Side-chain swaps in a nanobody designed against a TipAS domain

The target is a TipAS antibiotic-recognition domain-containing protein from Bacillales.

Target sequence: MHIFNHSSVLPLKEQYANEARLIYGETDAYKVYNETMENLSADEKEKRFSDIEEIYKQIASCIDQDPSSDEVQRLIEEWKENLMHFMTCDEELLACIAHTYKFDARFKSYFNQYGNEGLADFLYSAIMQNINR

Starting nanobody, numbered sequentially along the chain: QVQLQESGGGLVQAGGSLRLSCAASGSISRGSVMTWYRQAPGKQREWVATMIFRAYTMYASSVEGRFTLSRDNAKNTVYLQMNSLKPEDTAVYYCNLVQGVNEYWGQGTQVTVSS

Computed backbone of the complex, before any changes:
């Protein structure tokens, strides 16, 4: 049974894996990510993806706030901590991720499903504010 | 401190091609974001294309399939190959570099496409 009419919107798990491969695919960080994922059980993988999805939902509920607010920045710190389960995050990597959200239509489409059309741009602003502190 | 210099602009007839260069005076890190913007007279600056990290490229829908980004790391230079040019592509093209919190802009290069 078909889920969709060949939509460009992917499930969160595939979107996240595609981001990591496209951005970091020949780096030591991506090799560490792959090795980490190979050692996780199915339940552990599902937990990790559920955790990041919950963080995105919480950030979406704050979209009317200033991206630099303490509440938003606390959520960005949680988002960074989730990423650090898989790879080392420095300012350059975080800026690259933020810019994928700003420019890549696939991530914009993914984030729109949380009901807030501007979520990708909000994430860009919040991440860039975080690394610029 | 990084300085960016665009080059390769000029006058070309519709259907023609140009290659823009953005050369950096300092090192470009692997974790860079290189973006081309353009601005036509009386219009707001608009995004054209972005290369993230090594070769992760994205294009505005108006140029996708006609414009291609490439990079020469030995020369600290990013290229924008512009094919099938249209009069609507006439603008000043600006190169932008982001490395972490640092943002740099070139001075721009004029592209004029005659009908």

All structures and binding effects described here are computed, not measured.

1. The first candidate makes the swap Gln99Arg in CDR3, where the glutamine only grazes the target's Glu92. Predicted binding is essentially unchanged, and the starting design remains the running best. The arginine packs against Glu92, but the nanobody's Ser29 loses its hydrogen bond to that glutamate, perhaps cancelling any gain.

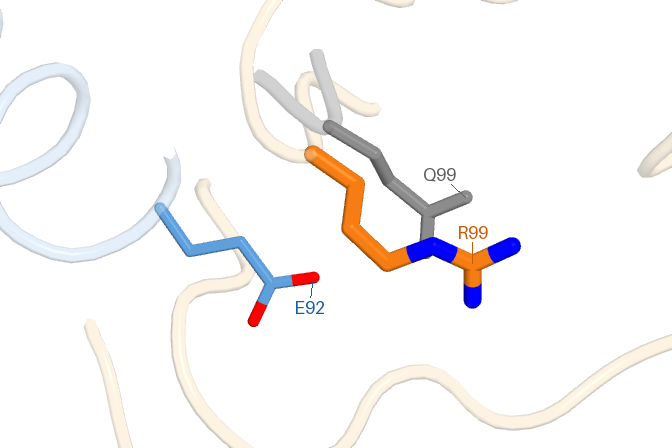
Gln99Arg beside Glu92, with the old side chain gray, the new one orange and target residues blue. Here and below, any dashes link polar atoms that lie close in one sampled model; the text counts only contacts that most of the models share.

2. Phe53Gly removes a CDR2 ring that rests on the target's Thr27. The swap is predicted to weaken binding and is dropped. Glycine makes no lasting contact, so the lost packing probably goes uncompensated.

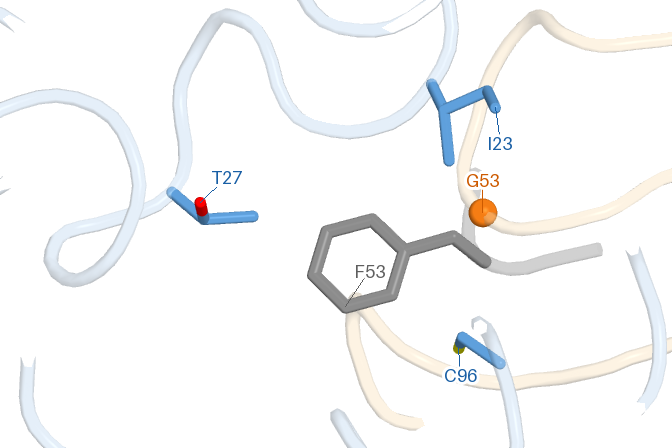
Phe53Gly near target residues Ile23, Thr27 and Cys96.

3. In CDR2, Met58Lys replaces a side chain lying against the target's Phe103 and Asp104. Predicted binding weakens sharply, and the methionine stays. No reliable pose emerges. Although lysine could pair with the aspartate, its charge may be unwelcome beside the phenylalanine ring.

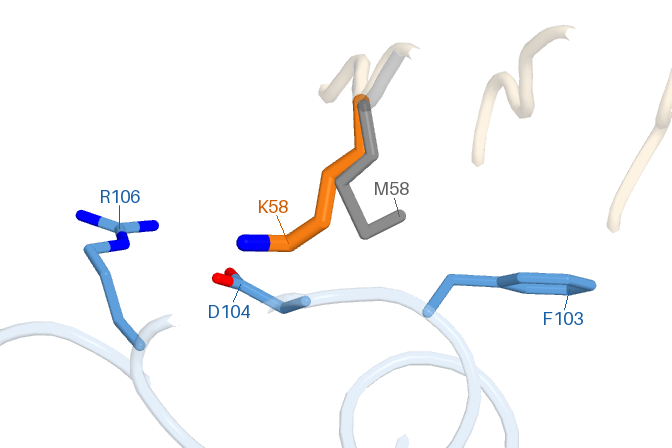
Met58Lys laid onto the earlier pose, with target residues Phe103, Asp104 and Arg106.

4. Val33His alters a CDR1 residue packed against the target's Cys96 and His99. This candidate is predicted to weaken binding greatly and is discarded. Its placement is uncertain, plausibly because histidine is too bulky for the space against this helix.

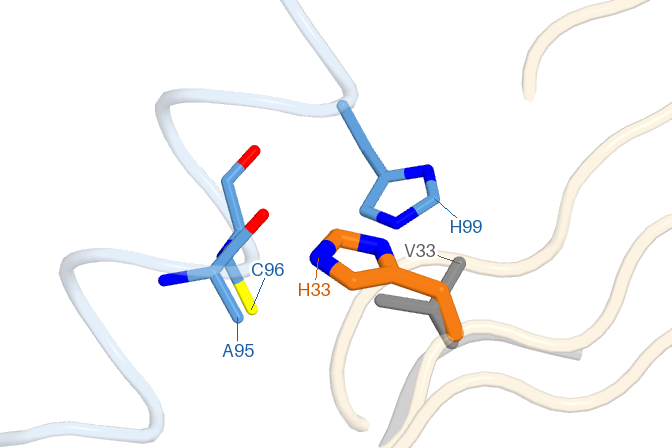
Val33His with target residues Ala95, Cys96 and His99.

5. Ser29Leu, Val33Leu and Val101Gln come together. On the target, the serine hydrogen-bonds to Glu92, Val33 meets Cys96 and His99, and Val101 in CDR3 meets Ile131 and Asn132. The set is predicted to weaken binding severely and is not kept. The model settles on no dependable arrangement. Crowding at position 33 would fit the histidine result, but any of these swaps could be responsible.

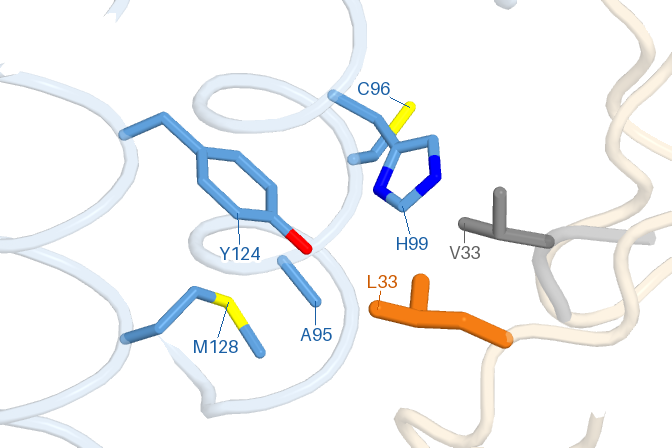
Val33Leu among target residues including Ala95, Cys96 and His99.

6. Ile52Trp enlarges a CDR2 side chain seated on the target's Cys96, His99 and Thr100. Much weaker binding is predicted, so isoleucine remains. The nanobody cannot be placed with confidence, suggesting that the indole overfills a snug site.

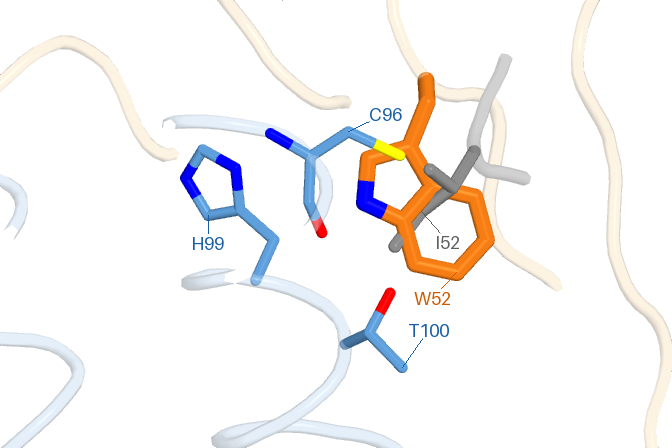
Ile52Trp with target residues Cys96, His99 and Thr100.

7. This candidate combines Ser29Pro, Tyr56Arg and Gly100Ala. Ser29 bonds to the target's Glu92, while Gly100 skims the target around Ala95 and Met128. Tyr56, in CDR2, packs on target residues Leu22, Ile23 and Thr100 and hydrogen-bonds to Asp104 and Arg106. Together the swaps are predicted to weaken binding greatly, and none is retained. No convincing complex results. Trading tyrosine for a positive charge near the target's Arg106 is one possible cause, though it is not tested alone.

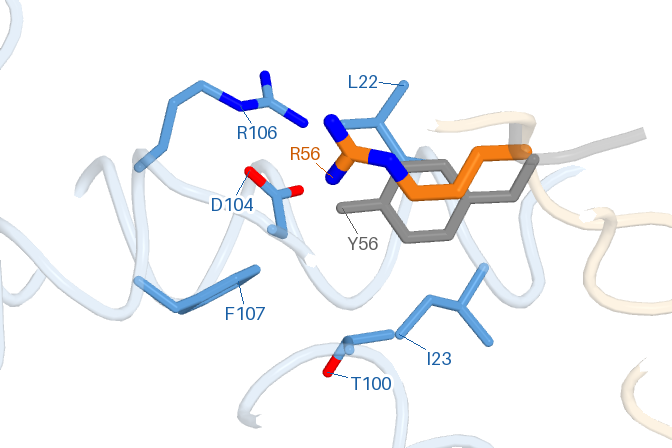
Tyr56Arg laid onto the earlier pose, near target residues including Leu22, Asp104 and Arg106.

8. Thr50Trp changes a CDR2 residue that abuts the target's Phe103. It is predicted to weaken binding and is set aside. Tryptophan reaches the target's His99 as well as Phe103, but the nanobody shifts. Despite new contacts elsewhere, Ser29, Val33 and Ile52 let go of target residues Glu92, Cys96 and His99, respectively. The large ring seems to push its neighbours out of place.

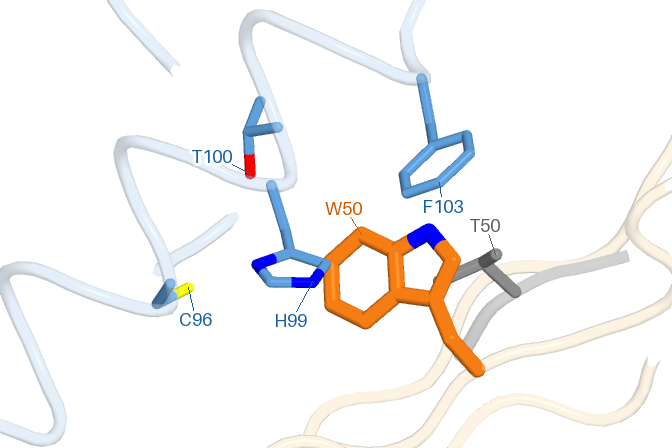
Thr50Trp with target residues Cys96, His99, Thr100 and Phe103.

9. Thr50Ile, Tyr56Ser and Met58Gln alter the CDR2 residues covering the target's Phe103, Asp104 and the patch around Leu22. Predicted binding falls steeply, leaving the running best unchanged. The pose is unresolved. Losing the tyrosine ring and making position 58 polar could both hurt, but their effects cannot be separated.

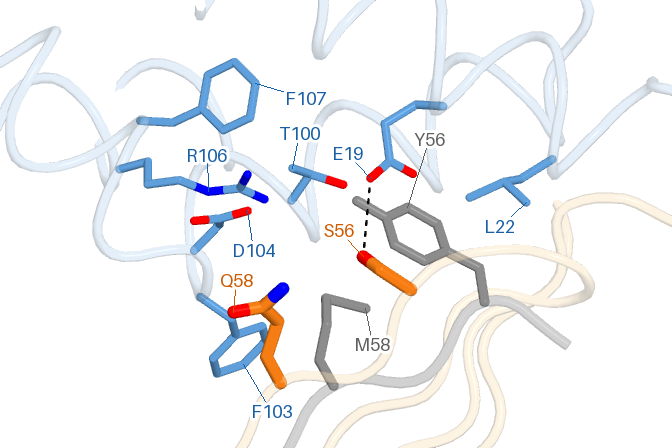
Tyr56Ser and Met58Gln near target residues including Leu22, Phe103 and Asp104.

10. Next come Arg54Thr, Met58Leu and Val98Trp. Arg54 brushes the target's Glu26 and Thr27, Met58 lies on Phe103 and Asp104, and Val98 in CDR3 touches His99. The prediction hardly moves, and the swaps are not adopted. Threonine makes no stable contact, leucine preserves methionine's partners, and tryptophan adds the target's Met128. Meanwhile, the nanobody's Phe53 gains target Cys96 and Tyr56 loses target Ile23, so gains and losses may balance.

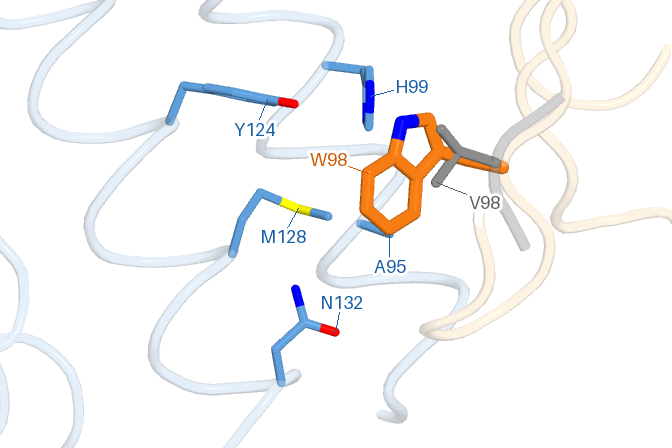
Val98Trp among target residues including Ala95, His99 and Met128.

11. Gly31Met, Arg54Glu and Met58Val are made together. Gly31, in CDR1, scarcely reaches the target's Glu92 and Cys96, Arg54 grazes Glu26 and Thr27, and Met58 covers Phe103 and Asp104. The candidate is predicted to strengthen binding and becomes the running best. Met31 packs against the target's Glu92 and Leu93, Val58 keeps the old contacts, and Glu54 has no steady partner. Filling the space beside Leu93 is an attractive explanation, although no swap is isolated.

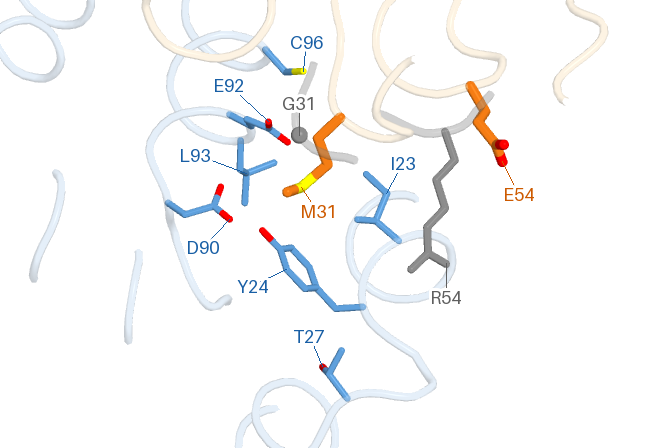
Gly31Met and Arg54Glu near target residues including Thr27, Glu92 and Leu93.

12. Arg30Ser, Phe53Gly and Ala55Leu follow. Neither Arg30 nor Ala55 holds the target consistently, whereas Phe53 now sits on its Ile23, Leu93 and Cys96. Stronger binding is predicted, and all three swaps join the running best. Leu55 packs on the target's Leu22, Ser30 and Gly53 make only glancing contacts, and Tyr56 gives up its hydrogen bond to target Arg106. Phe53Gly alone was unfavourable earlier, so the new leucine packing or the changed surroundings may offset the missing ring.

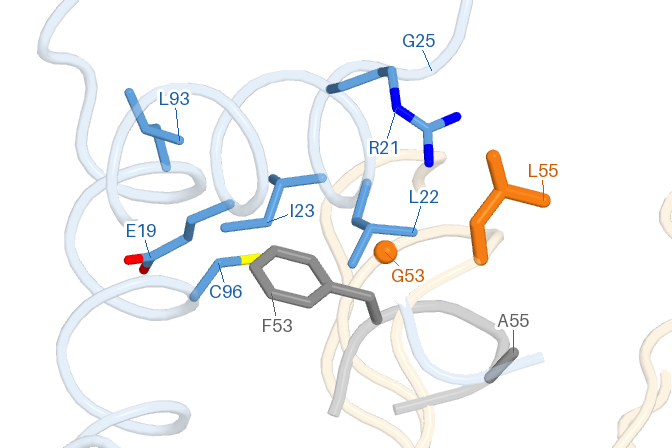
Phe53Gly and Ala55Leu near target residues including Leu22, Ile23 and Cys96.

13. Ser30Asn changes a CDR1 residue in faint contact with the target's Ile23. The swap is predicted to weaken binding substantially, so serine stays. Asparagine finds no steady partner. Although Tyr56 regains its bond to target Arg106, Met31 loses target Tyr24 and Leu55 loses target Leu22. Position 30 may therefore act indirectly, by influencing how the loops sit.

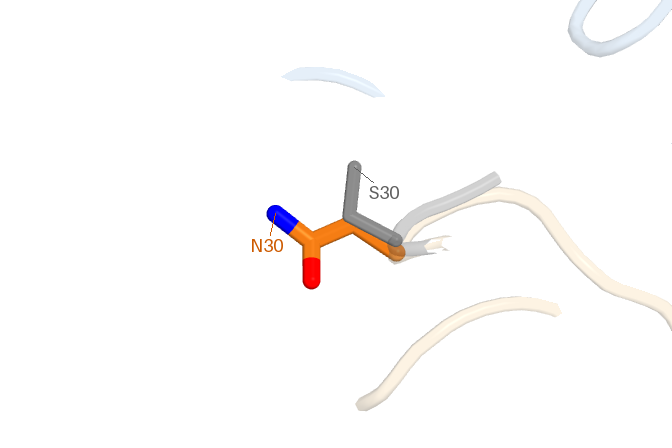
Close-up of Ser30Asn, with no target residue near enough to draw.

14. Gln99Arg is tried again, with the glutamine still just grazing the target's Glu92. Here it is predicted to strengthen binding and is carried into the running best. Arginine forms a salt bridge with Glu92, and Ser29 keeps its hydrogen bond. The nanobody's Glu54 also gains a backbone-to-backbone hydrogen bond with target Ile23 and packs on Tyr24 and Gly25. The intervening swaps may have positioned the nanobody so that the charges can pair.

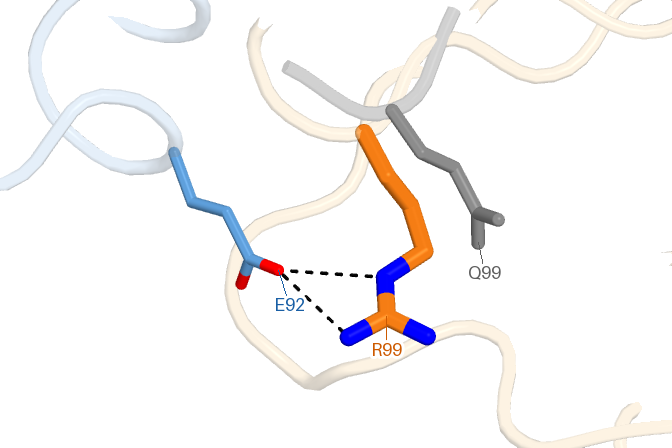
Gln99Arg beside the target's Glu92.

15. Ile28Leu, Glu54Gly and Leu55Val are combined. Ile28 has no stable contact. Glu54 and Leu55 bond, backbone to backbone, with the target's Ile23 and Leu22, respectively, and pack along the stretch through Thr27. A large weakening of binding is predicted, and the set is rejected. Leu28 and Gly54 hold nothing steadily, while Val55 retains only packing on Leu22. Tyr56 and Val101 also lose backbone hydrogen bonds to the target, though Tyr56 recovers target Arg106. A more flexible CDR2 may have loosened the backbone pairing, but the swaps are not tested separately.

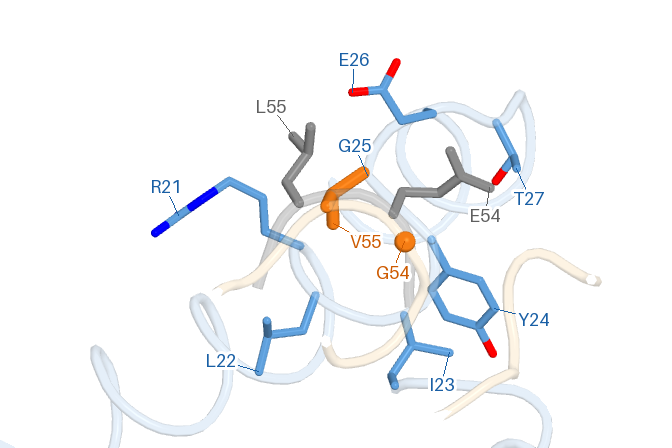
Glu54Gly and Leu55Val along target residues Arg21 to Thr27.

The best design overall is candidate 14, predicted to bind far more strongly than the start through a confidently modelled interface. It carries Arg30Ser, Gly31Met, Phe53Gly, Arg54Glu, Ala55Leu, Met58Val and Gln99Arg.

Final sequence: QVQLQESGGGLVQAGGSLRLSCAASGSISSMSVMTWYRQAPGKQREWVATMIGELYTVYASSVEGRFTLSRDNAKNTVYLQMNSLKPEDTAVYYCNLVRGVNEYWGQGTQVTVSS

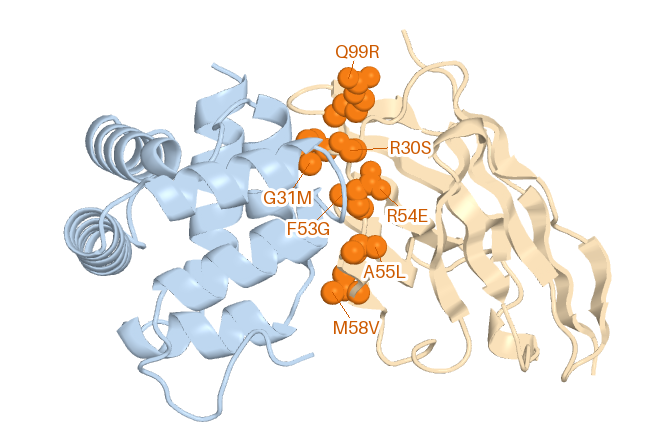
The final complex, with the target pale blue, the nanobody pale orange and changed side chains as orange spheres.

Against this target, the predictions favor compact side chains on the helix bearing Cys96, His99 and Phe103: the nanobody's Val33, Thr50 and Ile52, flanked by Trp47 and Val98. The target's Leu22 to Gly25 stretch suits hydrophobic packing from Met31, Leu55 and Tyr56, together with backbone pairing from nanobody positions 54 to 56. Tyr56 also supplies a hydrogen bond to the target's Asp104, beside a nonpolar residue at nanobody position 58. The target's Glu92 accepts a hydrogen bond from Ser29 and, in the right surroundings, a salt bridge from Arg99, while Val101 covers the target's Ile131 and Asn132. The predictions argue against bulky rings at nanobody positions 33, 50 and 52, lysine at 58, asparagine at 30, and combinations that disturb the CDR2 backbone pairing.